# A helical minibinder against a bacterial plasmid stabilization protein

Target, a bacterial plasmid stabilization protein: MFQLIFTESYFKKEKTFLKKHNELTDKYKNILKLLELNPNHPSLKLHKLQGKFQDKYAISLTYSYRILLSFAVVENEILLIDIGNHEDVY

Starting binder, 87 residues: MTLEERLSADMEAAKAIYEQLEAIYNAEKAEGRLTPAQRALVAERRAQLARIEAFVRRHQSGERKRERMRLLSLVYRAMMDLESMRN

Predicted complex (target, then binder):
């Protein structure tokens, strides 16, 4: 089981995103629960990013929206980095 | 006040914020609504928490930073739960 790490930066982005997309609030909460239980669950479509996002990953919230994250080296922790349209996140 | 005394005091303040947010959440979860005064309080505590995070990031590294950031993360999560309530 993983611990999600929230920061002021991510909290700000999350608030902005959910204000625009309030209909996704329940799905978002469920995606975070699934991420804590099993980041490799097929519905998350976890994938590693390349280039300037070395050692970063993304999961799908919807077809259009992604959550950017990274894994801690020595703990079962997931740092939440960004959320938004795949063009804005990447 | 020493740097470590300041950091320790800031982490105690973060714990107090967490307890305050939990109390508000538990009192209002049946209504699903925060009063304007409660929303203002949450916004003030968010600003305080952001200042604490900035100070931790500026003055700590390694495992001590990680432990402190884990506590702050719990507070942010509690804060998000409150901010998802209606006015």
């Amino acid at each position: 089981m993983f611990q999600l790490i929230f920061t002021e930066s991510y909290f700000k982005k999350e608030k902005t995103f959910l204000k625009k997309h309030n209909e996704l609030t329940d799905k978002y909460k469920n995606i975070l629960k699934l991420l804590e239980l099993n980041p490799n669950h097929p519905s998350l479509k976890l994938h590693k990013l390349q280039g300037k996002f070395q050692d970063k990953y993304a999961i799908s919230l919807t077809y259009s929206y992604r959550i950017l994250l990274s894994f801690a080296v020595v703990e079962n922790e997931i740092l939440l980095i960004d959320i938004g349209n795949h063009e804005d996140v990447y | 006040m020493t740097l470590e005394e300041r950091l320790s005091a800031d982490m105690e303040a973060a714990k107090a914020i967490y307890e305050q947010l939990e109390a508000i959440y538990n009192a209002e979860k049946a209504e699903g609504r925060l009063t304007p005064a409660q929303r203002a309080l949450v916004a003030e505590r968010r600003a305080q928490l952001a200042r604490i995070e900035a100070f931790v990031r500026r003055h700590q590294s390694g495992e001590r930073k990680r432990e402190r950031m884990r506590l702050l993360s719990l507070v942010y999560r509690a804060m998000m739960d409150l901010e998802s309530m209606r006015n």

The site combined the target's strand residues Q3 to I5, a loop at F6 and T7, and neighbouring helices, with acidic E75 and E77 to one side. The starting binder laid helix 3 across this surface, with helix 2 beside target E8. All structures and outcomes here were inferred by computation rather than measured.

## Helices 2 and 3 along the target's N-terminal segment

Trial 1 combined R57Q and Y76F, and the binder was predicted to grip the target worse. Binder R57 had only grazed target T7, while Y76 had rested against target F6, T7, E8 and F11. The variant could not be placed reliably, so the lost charge and the lost hydroxyl both remained suspects.

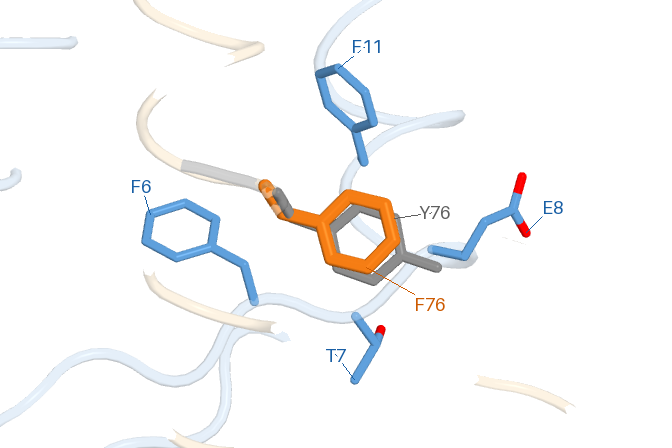
Y76F beside target F6, T7, E8 and F11, with the old side chain gray, the new one orange and target residues blue. In every panel, a dashed line is a polar contact in that particular model; the text follows the consensus of the predictions, so the two can differ.

In trial 2, R57I and R66L greatly weakened predicted affinity. Both arginines had been peripheral, with R66 just reaching target V74, E75 and E77. No dependable pose emerged. Such light contacts explained little, although removing positive charge near an acidic surface may have mattered.

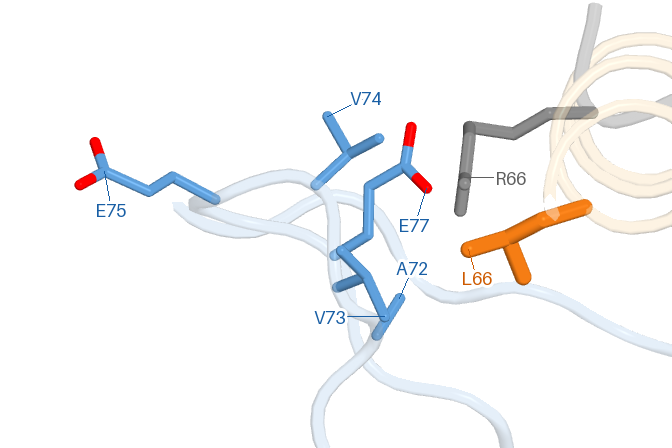
R66L near target V74, E75 and E77.

Trial 3 introduced S73F and R77H, which strongly disfavored modelled binding. Binder S73 had hydrogen-bonded to the backbone of target L4 and F6, and R77 had lain on target F6 and formed a salt bridge with E36. The binding mode became uncertain. Phenylalanine cannot replace serine's hydrogen bonding, and histidine is shorter than arginine and usually neutral, so either could have been responsible.

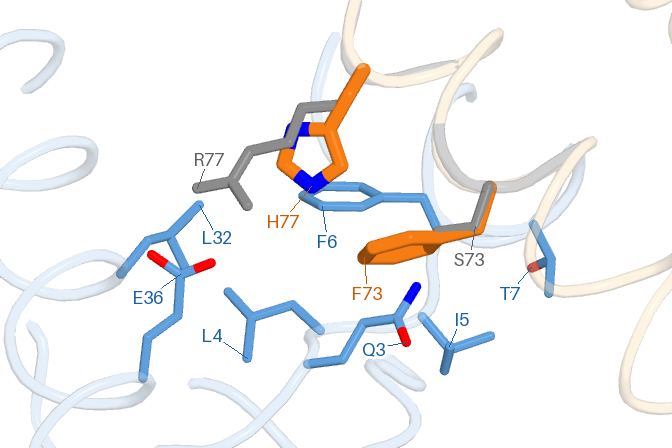
S73F and R77H, overlaid on the earlier design's pose, near target L4, I5, F6 and E36.

## The end of helix 3 and the target's helices

Carrying E83D in trial 4, the binder formed a far stronger predicted interaction than the starting design. Aspartate kept the salt bridge to target K15 but gave up packing on target F11 and K15. The gains lay in binder helix 1, where E22 paired with target K29 and K33, and Y25 hydrogen-bonded to target D26. Meanwhile, binder R46 and A50 lost packing contacts, and R46 left the like-charged target K15. The benefit therefore seemed to come from a shift in how this design docked. E83D was carried forward.

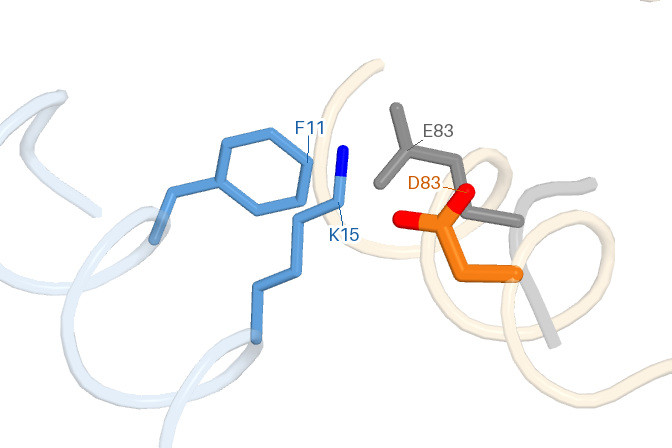
E83D beside target F11 and K15.

With M80F and S84A in trial 5, the binder was predicted to grip better. Phenylalanine retained methionine's contacts with target E14, L18, Y28 and K29 and also reached T25. Position 84 merely brushed target T25 before and after, and binder S73 gained a hydrogen bond to the target L4 backbone. A ring plausibly filled this partly hydrophobic patch more fully, though its contribution was not isolated. Both substitutions were kept.

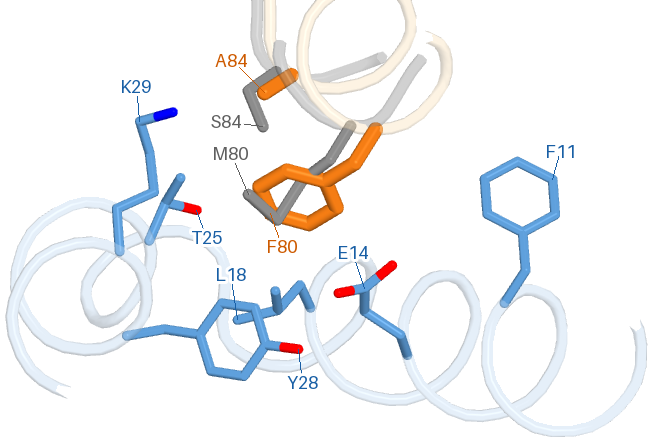
M80F and S84A near target E14, L18, T25, Y28 and K29.

## The acidic edge and the polar contacts of helix 3

In trial 6, R57K and M69R improved predicted affinity. Lysine preserved the salt bridge that R57 had by then formed with target E8. R69 packed on target I5, as methionine had, and added a salt bridge to target E77. Arginine probably suited this spot because it has both a nonpolar stem and a charged tip. The pair joined the best design so far.

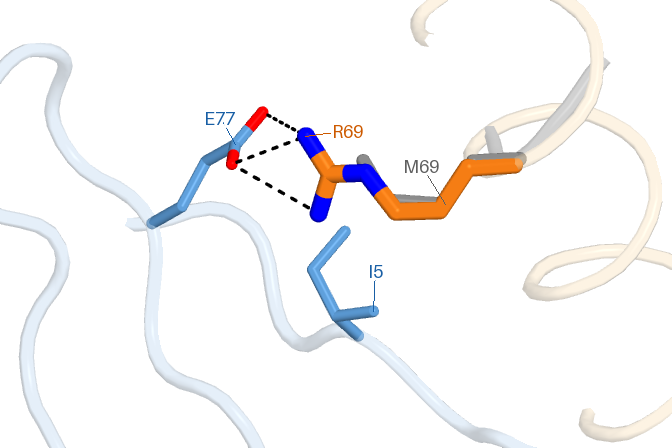
M69R beside target I5 and E77.

Trial 7 made the reversions R69M and D83E, which strongly disfavored computed binding. M69 lost contact with target I5 and E77 and only skimmed T7. E83 still paired with target K15, but binder helix 1 lost its polar links to target D26, K29 and K33, and binder R46 returned to target F11 and K15. The interface thus drifted toward its starting arrangement.

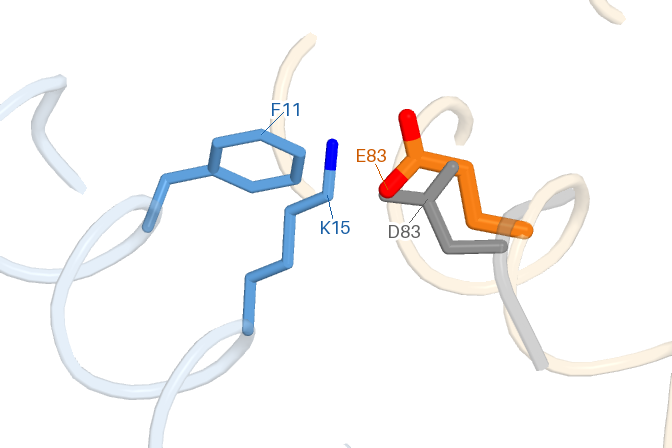
D83E beside target F11 and K15.

Carrying R69V and F80Y in trial 8, the binder had a weaker predicted interaction than the best design so far. Short, uncharged valine hardly reached target I5 and lost the salt bridge to target E77. Tyrosine kept most of the ring's contacts but not target T25, and binder R70 lost its hydrogen bond to target Q3. Either substitution could have contributed.

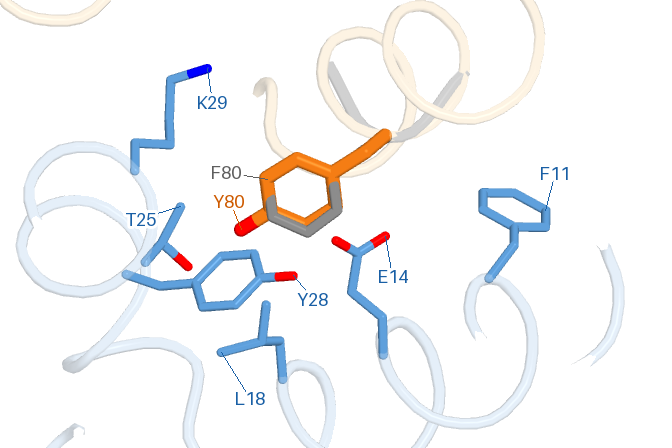
F80Y near target E14, L18, T25, Y28 and K29.

With S73N and D83E in trial 9, the modelled grip was far worse. Asparagine kept the hydrogen bond to the target F6 backbone but lost the one to L4, along with packing on F6. E83 maintained aspartate's contacts with target K15, while binder R70 lost its salt bridge to target E77. This suggested, without proving it, that serine's small size mattered against the target backbone.

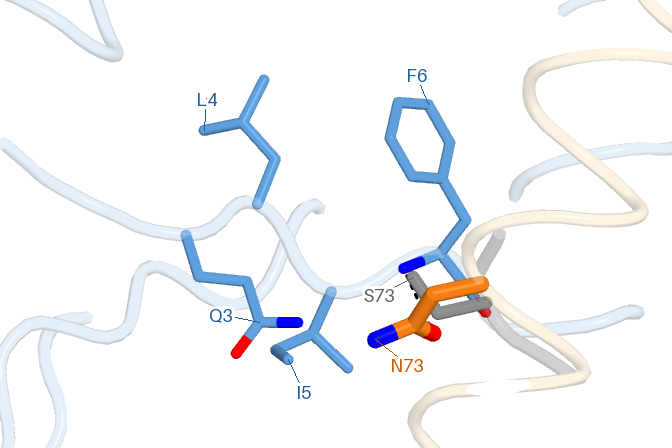
S73N beside target L4, I5 and F6.

In trial 10, R77I alone sharply weakened predicted affinity, and no credible pose remained. Arginine had stretched across target F6 to the carboxylate of E36. Isoleucine offers hydrophobic surface but neither that reach nor a charge, so the position appeared to need more than nonpolar packing.

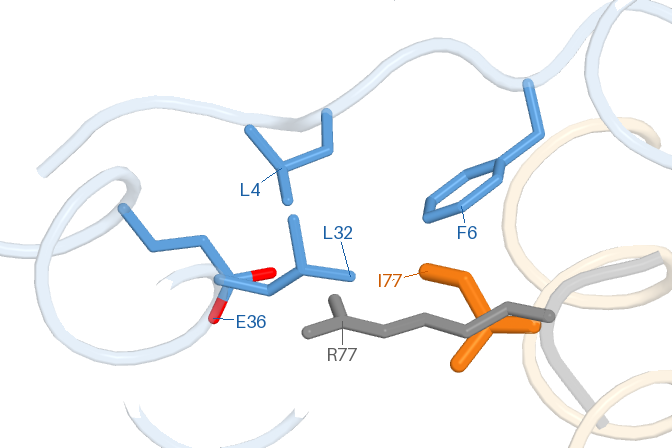
R77I near target F6, L32 and E36.

Trial 11 paired R70Y with F80E, which heavily disfavored predicted binding. Binder R70 had hydrogen-bonded to target Q3 and formed salt bridges with target E75 and E77. The variant's placement was unresolved, but tyrosine removed that positive charge, and glutamate put an acid where F80 had met target L18 and the like-charged E14.

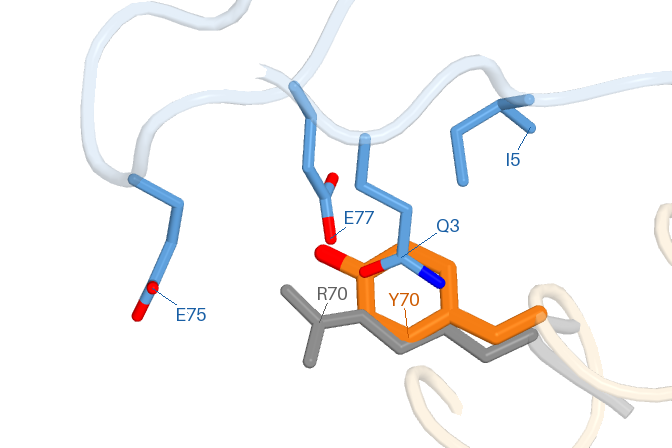
R70Y, overlaid on the earlier design's pose, near target Q3, E75 and E77.

## Helix 1 and the aromatic contacts

Carrying E22I and E53A in trial 12, the binder formed a far weaker predicted interaction. Neither new side chain held a consistent target contact. Binder E22's salt bridges to target K29 and K33 vanished, and F80 traded target T25 and K29 for F11. Since binder E53 had sat near the like-charged target E8, losing E22 seemed the likelier cause.

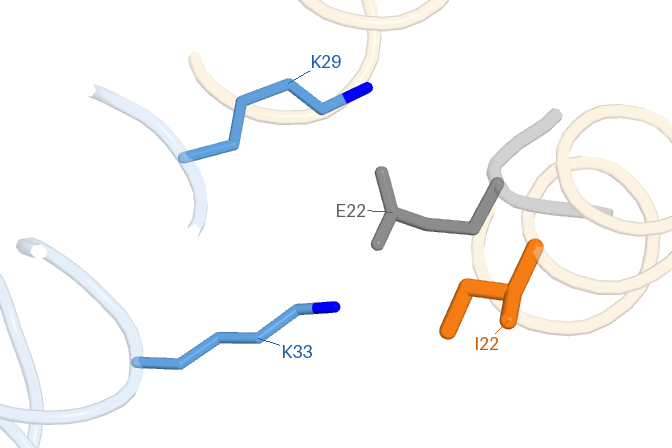
E22I near target K29 and K33.

With Y76V alone in trial 13, the binder was expected to grip far worse, and it could not be docked with confidence. Tyrosine had spanned target F6, T7, E8 and F11. Valine is much smaller and less suited to a helix, and it probably left this central surface uncovered.

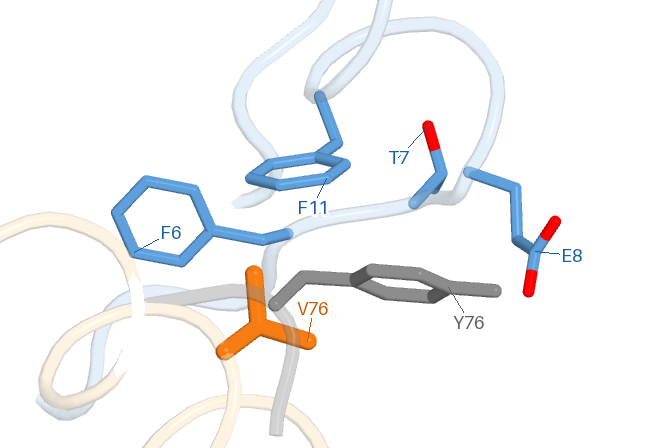
Y76V beside target F6, T7, E8 and F11.

In trial 14, Y25F and D83P greatly reduced predicted affinity. Binder Y25 had packed on target D26 and K29 and hydrogen-bonded to D26, a bond phenylalanine's ring cannot make. Proline removed the charge facing target K15 and may have distorted helix 3. Without a trustworthy pose, neither explanation could be checked.

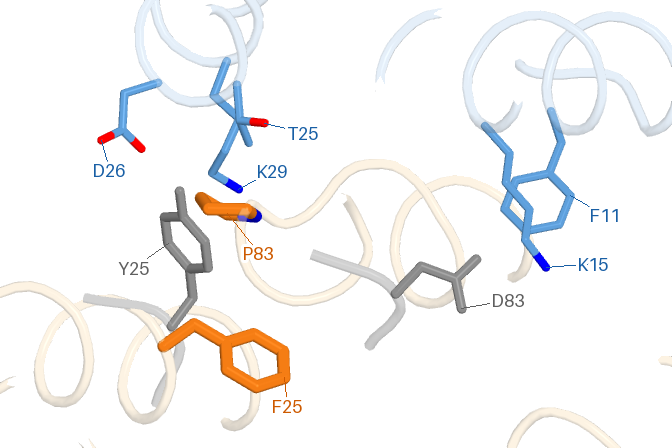
Y25F and D83P, overlaid on the earlier design's pose, near target K15, D26 and K29.

Trial 15 brought together R70Y and F80W, which strongly disfavored modelled binding. Y70 packed on target Q3 and I5 but lost the hydrogen bond to Q3 and the salt bridges to target E75 and E77. W80 kept most of phenylalanine's contacts but missed target Y28. Larger aromatic surfaces apparently did not make up for these losses.

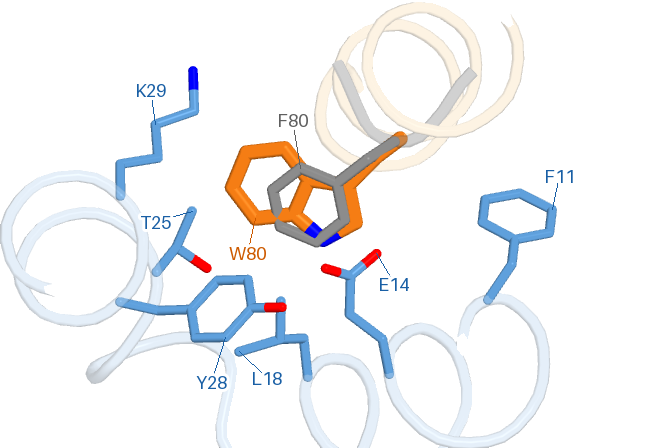
F80W near target E14, L18, T25, Y28 and K29.

Carrying Y76P and F80H in trial 16, the binder had a far weaker computed interaction and no well-defined pose. Proline removed the ring lying on target F6 and F11 and risked kinking helix 3. Histidine put a smaller, more polar ring against target L18 and Y28. Their effects could not be separated.

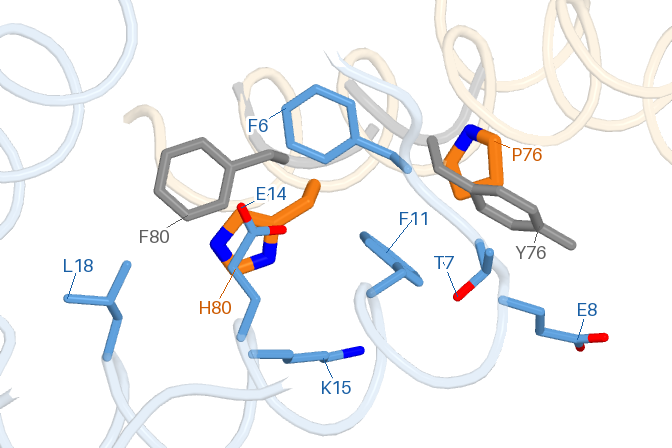
Y76P and F80H, overlaid on the earlier design's pose, near target F6, F11, E14 and L18.

## Charged positions along helix 3

With Y25T and D83F in trial 17, the predicted grip was about the same. Binder T25 lost tyrosine's contacts with target D26 and only grazed target K29. F83 exchanged the salt bridge for packing on target K15 and K19, whose long stems can accommodate a ring. The new packing may have offset the losses, or the lost contacts may have mattered little. The pair was not adopted.

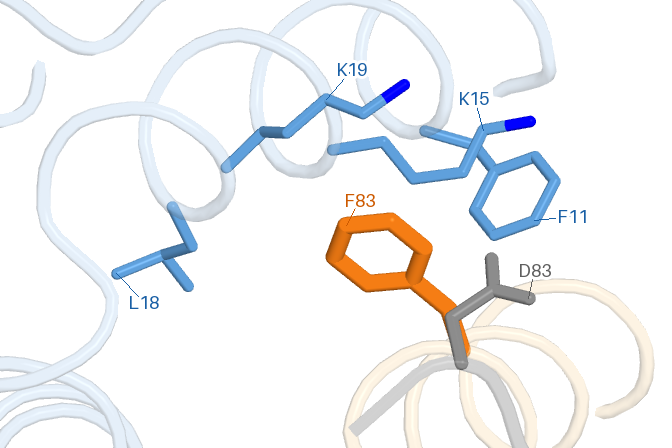
D83F near target K15, L18 and K19.

In trial 18, R69K and R77E severely weakened predicted affinity and left the pose in doubt. Lysine preserved the positive charge facing target E77, whereas the binder's new glutamate reversed the charge facing target E36. Repulsion there seemed the likelier cause, consistent with the result for R77I.

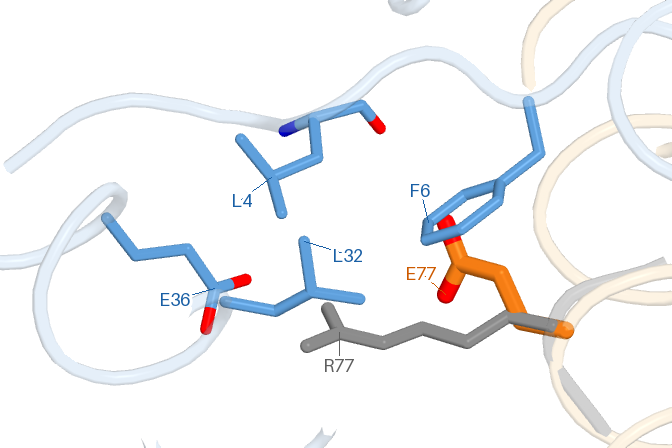
R77E, overlaid on the earlier design's pose, near target F6 and E36.

Trial 19 combined R66W and D83E, which had a roughly neutral influence on predicted binding. Tryptophan lost the salt bridges to target E75 and E77 and only brushed E77. E83 packed on target F11 and K15 without a salt bridge, and binder E22 stayed paired with target K29 and K33. Glutamate at 83 was therefore tolerable in this combination, cautioning against blaming it alone in trials 7 and 9. The pair was not kept.

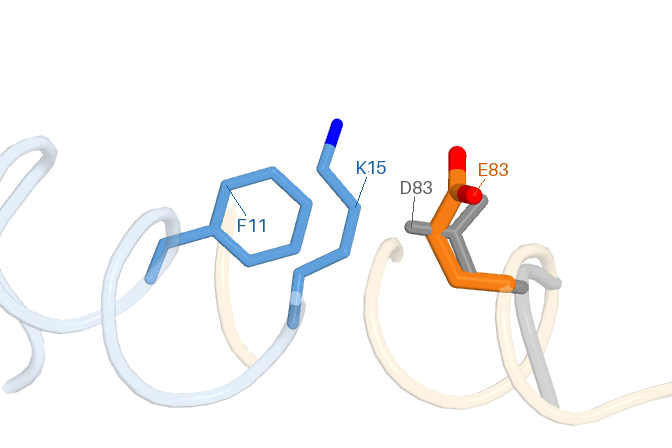
D83E beside target F11 and K15.

## What the target asks of a binder

The overall best design came from trial 6. It carried R57K, M69R, M80F, E83D and S84A, had a confidently modelled interface, and was predicted to bind far better than the starting design.

Final binder: MTLEERLSADMEAAKAIYEQLEAIYNAEKAEGRLTPAQRALVAERRAQLARIEAFVKRHQSGERKRERRRLLSLVYRAMFDLDAMRN

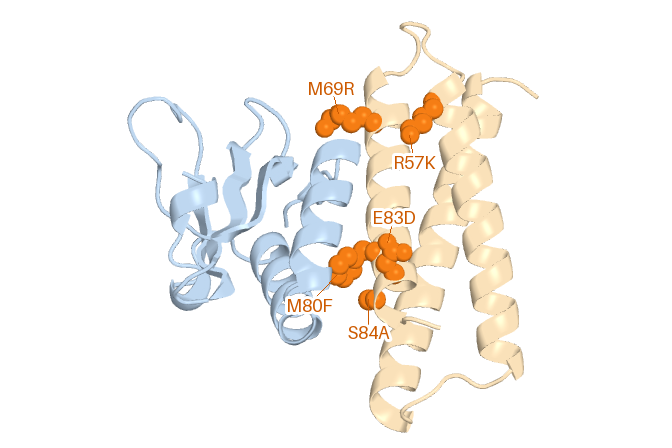
The whole final complex, with the target pale blue, the binder pale orange and side chains that differ from the start as orange spheres.

The predictions favored an intact helix 3 with tyrosine at 76, covering target F6 to F11, and arginine at 77, reaching over target F6 to E36. Single substitutions supported both choices. Paired substitutions pointed less directly to a small serine at 73 against the target backbone and to phenylalanine at 80 against target L18 and Y28.

Around this core, the predictions favored complementary charges: binder R69 and R70 toward the target's acidic edge at E77, K57 toward target E8, and E22 toward target K29 and K33. Aspartate at 83, facing target K15, gave a large predicted gain, although that position, like 25 and 66, tolerated other residues in certain combinations.

The changes to avoid, on these predictions, were shrinking binder Y76 and removing the positive charge at binder position 77. Designs with larger side chains at 73, polar ones at 80, prolines in helix 3, or uncharged residues at 22, 69 or 70 also fared worse, though always alongside a second substitution.